User: Which surface of the target does this minibinder cover? The target is a succinylglutamate desuccinylase / aspartoacylase family protein from Methanobacteriaceae.

Target: MITFICISNLNNNSTILLGENESGKVTLEGPYGNPNSTNKIAVIIGVHPLEFKSHQSLLKYIKKYSNSLNSSYYVYIVDVTKNNEDFDKSRDNGQLLAQKFVVPDIMKKNYSITIDFHGHRAFYVEDNFIISPLNDNKSTEIAKDIVKNINGFELLNFVPATDDHPTSPEYVSIPILKSGIPSLIYETNIYQSQTIIDKFMLQFILNLDKINF

Starting binder: MEEYEKLDKKLRKIKKKLKKASKNKSGNNYLKLFKEVFRKISFAPSEEEAEGLINEFKERMKARGLSPDLIEEVDKLLRRKIKFVFLLGIHPDI

Backbone model:
């Protein structure tokens, strides 16, 4: 459920089907921003489909500011259709779709950074934060630079991998990180108003766009 | 969904009360200490260790003069979080 907010004057954006199965499909949209930039940023949405407030916010601002962004943005869209009304089952399906169709495509390309966008049901005292998986030094340095100017946006420097009930980092961000690409996870409390979620997302995108990779 | 919204409302209410109590006591940052324990519970390897974190936190708050009524409210919230963590795993929603 992605709202199309604004059509860029670039009009040469493409949508590519990366794959489809019984659980859903994955498409790649872009580039948005400056297509000639050496700063190529992969953003991932829809891995956990009921966290959609962050996905909608990201896509809104990438499209709205496409003509003024300095980096090149590539949007991986996971569209879960199987059990997409069930918070837990749909996230399992999205994680498998991303593992099968997103991660291998990212690994074939030379992205400067990958960011996976999520939301949470208030299990953390931090409302808005970014995770640097495995305390990776390069990912952590980039995350610090992004958030240093965003009041109320926290950095969590690790996510423990667990074999018992793996979460999205095991399927998506950690494999990408191990392939040599910096990898971050964006989290927002989904019970915040969309206005608050949008405020933090815009600040994040504008600060991300200032990073020299 | 409704259970998680209730948790969020209680969390916001308690954060406000702890912030107010912190302003009334020089050198006592109850909100900071609460945020630390609330985060640590998410990474506790067992329910027993999470309860130990709560008990340690309560003793620290008593020693710093936080009201018994507020300590009880915080205790109830932390124990409710323990149930969600150990039903859903160490990193829920990640």

Expert: It covers the target's loop from R121 to D127, mixing aromatic and charged side chains, and nearby patches around Y191, F158 and S168. All structures and binding outcomes here are computed, not measured.

User: Does F38D make it a weaker binder?

Expert: Yes, weaker by prediction. In helix 2, F38 rests on target Y124 and V125. With aspartate no reliable pose emerges, perhaps because a small, charged group suits this greasy patch poorly.

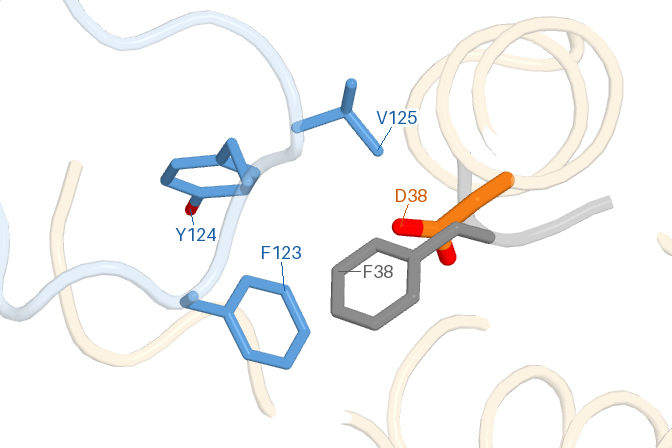
F38D beside target F123, Y124 and V125, with the old side chain gray, the new orange and the target's residues blue. In every panel, a dashed line is a polar contact in that particular model; the description keeps to bonds found in a majority of the models.

User: Is E5D likely to gain or lose affinity?

Expert: It is predicted to lose. E5, in helix 1, lies against target Y191, and the variant's placement is uncertain. Aspartate keeps the charge but may be too short to reach the ring.

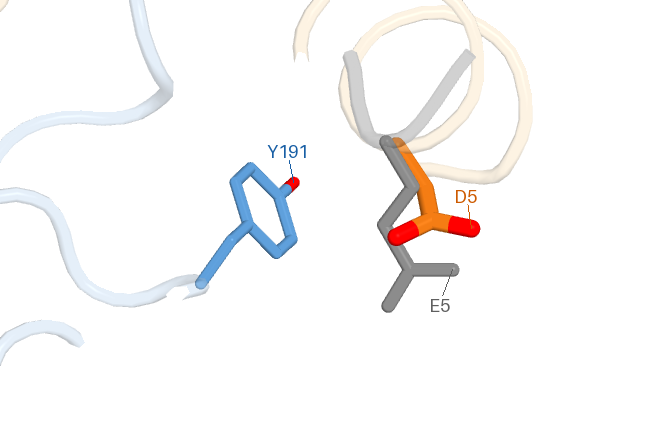
E5D beside target Y191.

User: Is F38M an upgrade?

Expert: No, a predicted downgrade, with no dependable pose. Methionine is hydrophobic too, so target Y124 and V125 seem to prefer the flat ring specifically.

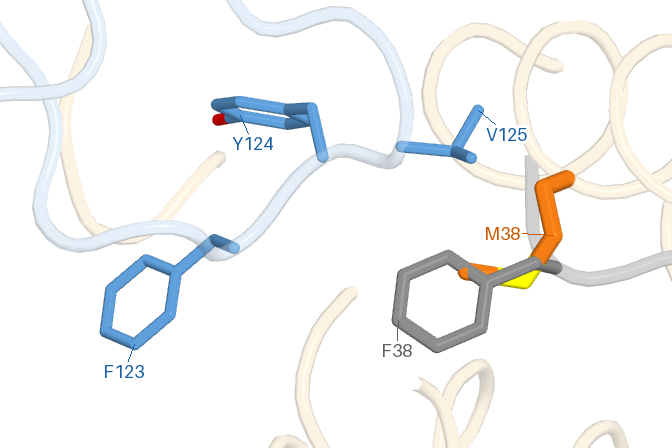
F38M beside target F123, Y124 and V125.

User: Would it bind better or worse after P92F?

Expert: Worse, the model suggests. P92, in the binder's tail, only grazes target F123 and Y124. Phenylalanine leaves the docking unsettled, possibly through added bulk or the loss of proline's rigidity.

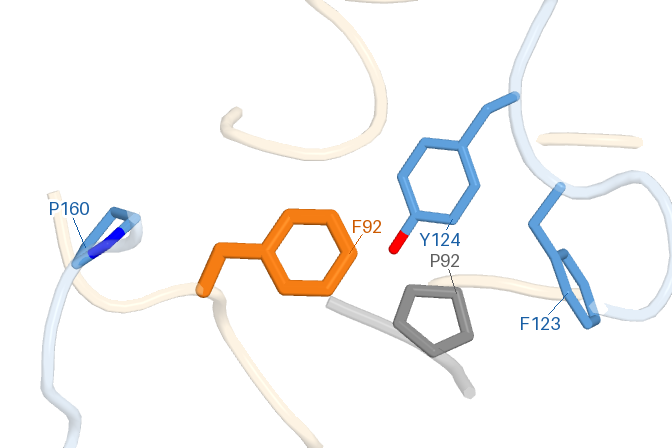
P92F overlaid on the earlier design's pose, with target F123, Y124 and P160.

User: Might R12E weaken binding?

Expert: Yes, it is expected to. From helix 1, R12 forms a salt bridge with target D127. Glutamate would put like charges together, which may explain why no convincing pose appears.

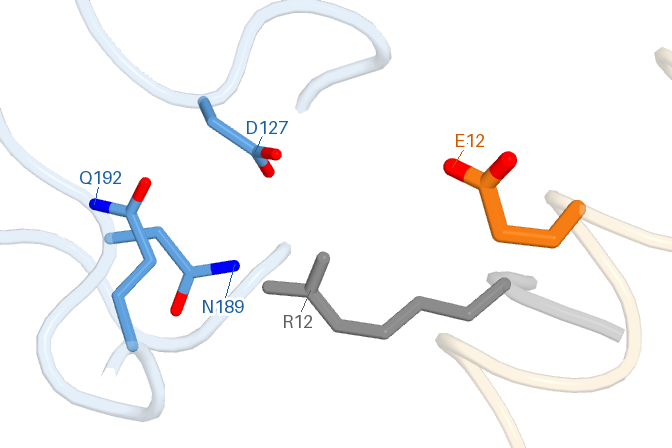
R12E near target D127, N189 and Q192.

User: Assess whether E5K gains or loses affinity.

Expert: A loss is predicted, and the pose is doubtful. Lysine has the length to reach target Y191 but the opposite charge. Taken with E5D, this suggests both length and charge matter.

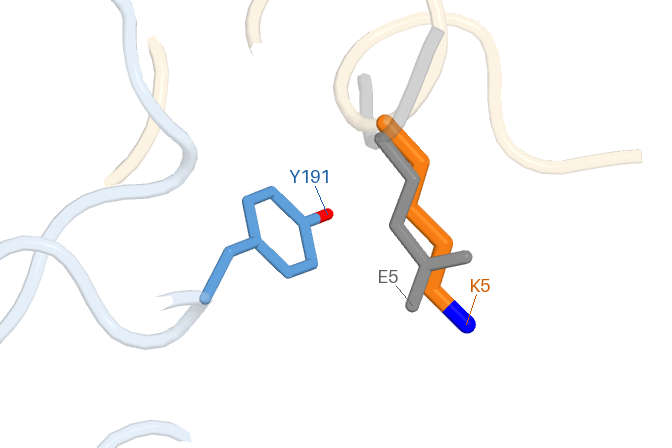
E5K overlaid on the earlier design's pose, with target Y191.

User: Would F43L be an upgrade?

Expert: No, a downgrade in the model. F43, in helix 2, leans on target F158. Leucine gives no trustworthy pose, perhaps because it offers less surface and no aromatic ring.

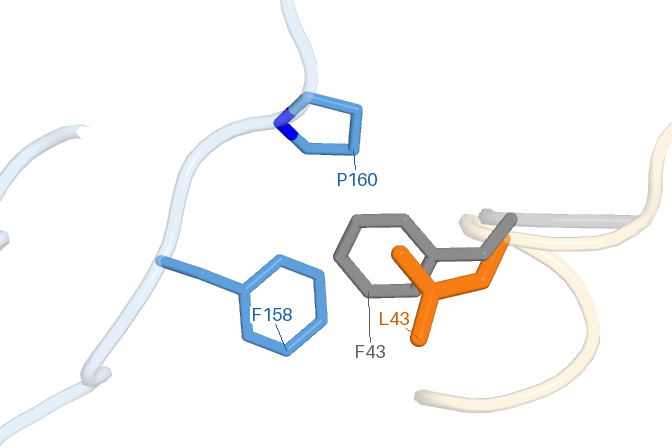
F43L overlaid on the earlier design's pose, with target F158 and P160.

User: Better or worse with M1N?

Expert: Predicted worse, with the binder's position unresolved. The N-terminal M1 nestles against target F87 and Y191, and its backbone hydrogen-bonds to Y191. Short, polar asparagine probably covers those rings less well.

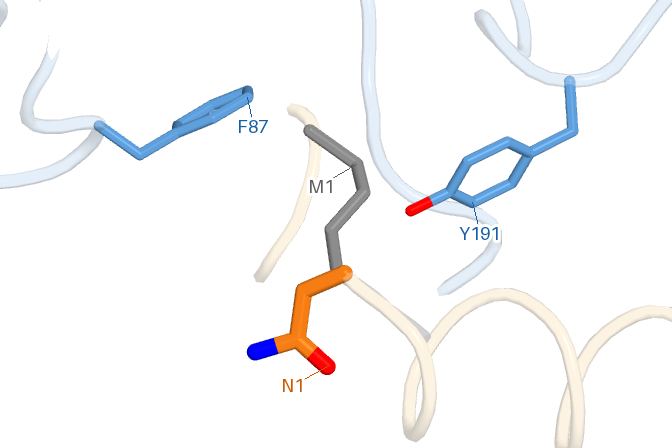
M1N overlaid on the earlier design's pose, with target F87 and Y191.

User: Can you tell me whether K32E makes a weaker binder?

Expert: Not weaker; far stronger, the prediction says. Neither residue at this helix 2 position keeps steady contact with the target. Elsewhere, binder K15 gains a salt bridge with target D127, binder D93 a backbone hydrogen bond to target Y124, and binder I94 contact with target T167, while losing its backbone bond to target R91.

Local contacts don't explain the gain, though trimming the binder's positive charge might help indirectly. K32E is carried forward as the best design so far.

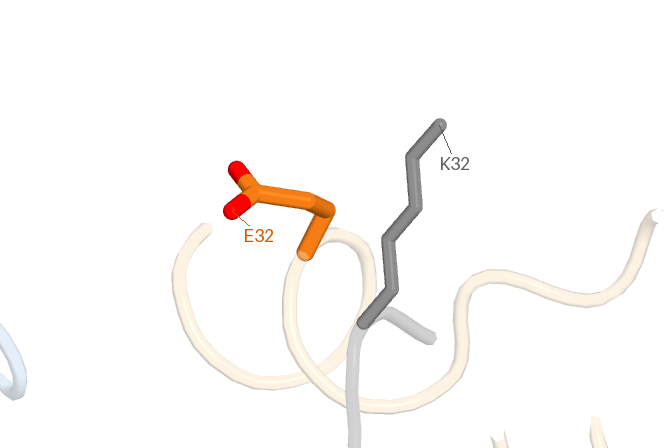
K32E, with no target residue close enough to be drawn.

User: On that background, does F43W gain or lose affinity?

Expert: It is expected to lose. Binder F43 now only brushes target P160 and A161, whereas tryptophan reaches target F158. That contact doesn't account for the drop; the larger ring may fit awkwardly.

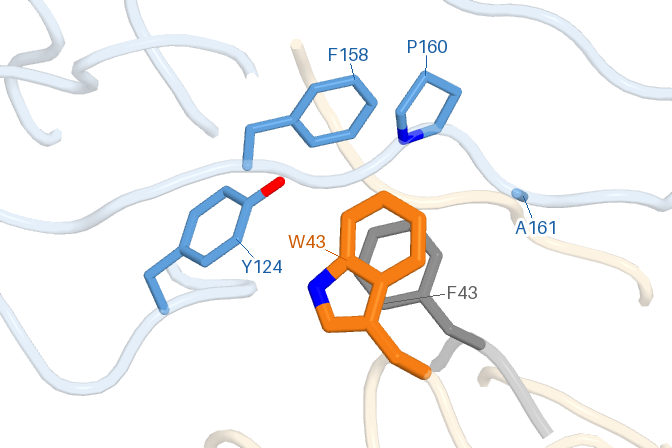
F43W among target Y124, F158, P160 and A161.

User: Is D93K an upgrade?

Expert: No, a computed downgrade. In the binder's tail, D93 forms salt bridges with target R91 and R121, touches H120, and hydrogen-bonds to the R121 backbone and, through its own backbone, to Y124. Lysine instead pairs with target D88 and lies against F87, R91 and F123.

Neighboring contacts shift too, with binder K81 and P92 losing their packing on target F123. The new salt bridge apparently cannot replace an acid held between arginines.

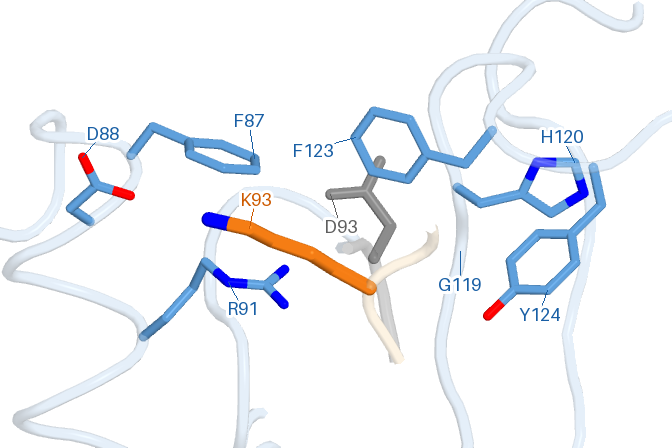
D93K among target F87, D88, R91, G119, H120, F123 and Y124.

User: Would D93Q bind better or worse?

Expert: Worse, according to the model. Neutral glutamine gives up the salt bridges and merely skims target R91, F123, Y124 and T167. Both substitutions here point to a need for negative charge.

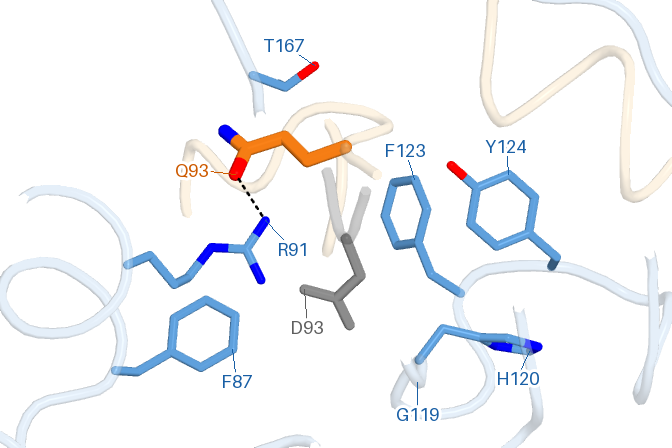
D93Q among target F87, R91, G119, H120, F123, Y124 and T167.

User: I wonder whether Y4H weakens binding.

Expert: Not weaker; stronger, by prediction. In helix 1, Y4 sits against target R121 and Y191. Histidine keeps both contacts, touches target F123 and hydrogen-bonds to the R121 backbone. Its compact ring plausibly places a polar nitrogen where tyrosine cannot. K32E/Y4H becomes the best design so far.

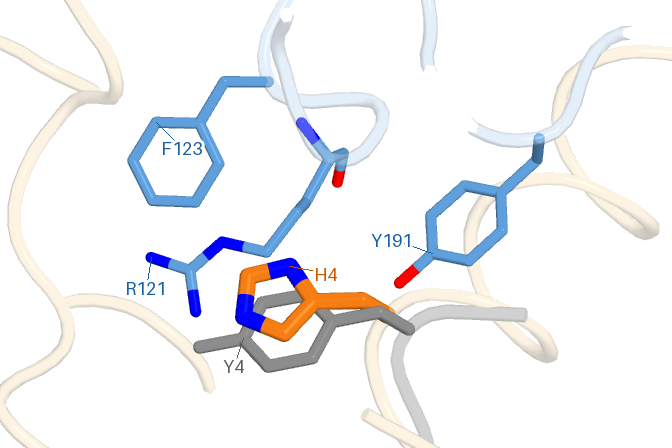
Y4H beside target R121, F123 and Y191.

User: Should H91K gain or lose affinity?

Expert: It is predicted to gain. Binder H91, in the tail, touches and hydrogen-bonds to target H165; lysine keeps only the packing. Meanwhile binder S42 and F43 settle onto target F123, and binder D93 adds a backbone hydrogen bond to target H48. Binder H4, K15 and K35 lose packing on target F123, V125 and E126, respectively.

The benefit may come from this reseating, since the local change doesn't explain it. H91K is kept.

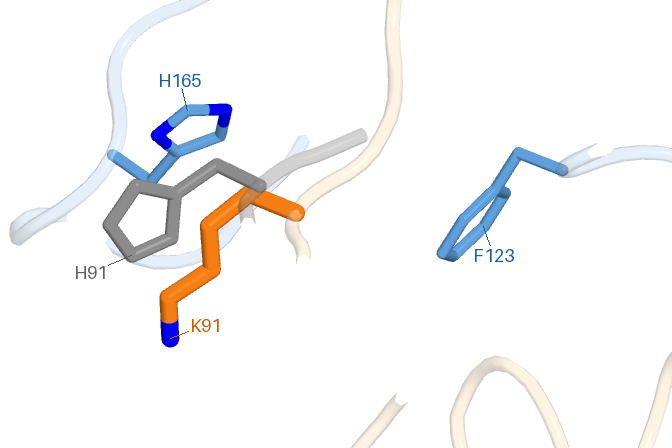
H91K near target F123 and H165.

User: Does D8F count as an upgrade?

Expert: No, a predicted downgrade. In helix 1, D8 touches target A122 and Y191 and hydrogen-bonds to N189, despite sitting near the like-charged D127. Phenylalanine lies against target N189, Y191 and Q192 but cannot make that bond. Binder R12 also loses its salt bridge to target D127, and binder I94 its contact with target F158. These losses seem to outweigh any relief from repulsion.

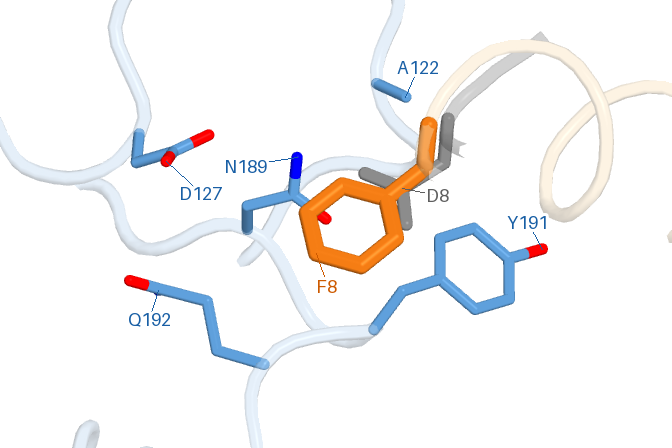
D8F among target A122, D127, N189, Y191 and Q192.

User: Which design is best overall?

Expert: K32E/Y4H/H91K, predicted to bind far better than the start, with a confidently modelled interface.

Final binder: MEEHEKLDKKLRKIKKKLKKASKNKSGNNYLELFKEVFRKISFAPSEEEAEGLINEFKERMKARGLSPDLIEEVDKLLRRKIKFVFLLGIKPDI

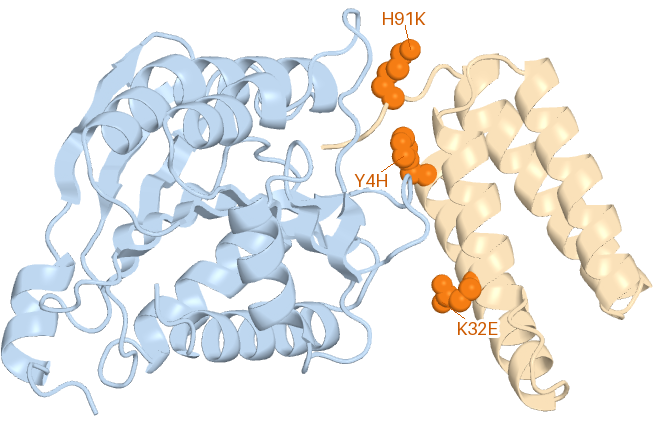
The final complex, target pale blue and binder pale orange, with side chains that differ from the start as orange spheres.

User: What does this target want from a binder?

Expert: The predictions favor a helix 1 with histidine at 4, glutamate at 5 and aspartate at 8 around target Y191, and arginine at 12 facing target D127. They favor phenylalanines at binder positions 38 and 43 against the target's F123 to V125 stretch, and glutamate at 32, away from the interface. In the binder's tail, they prefer lysine at 91, proline at 92 and aspartate at 93 beside target R121. Binder I94, never varied, tucks against target I131, F158, T167 and P169.

They disfavor reversing the charge at binder positions 5, 12 or 93, shortening E5, neutralizing D93 and putting a bulky ring at 8 or 92. Asparagine at 1 and the replacements tried for either phenylalanine also lower predicted binding, even where they stay hydrophobic.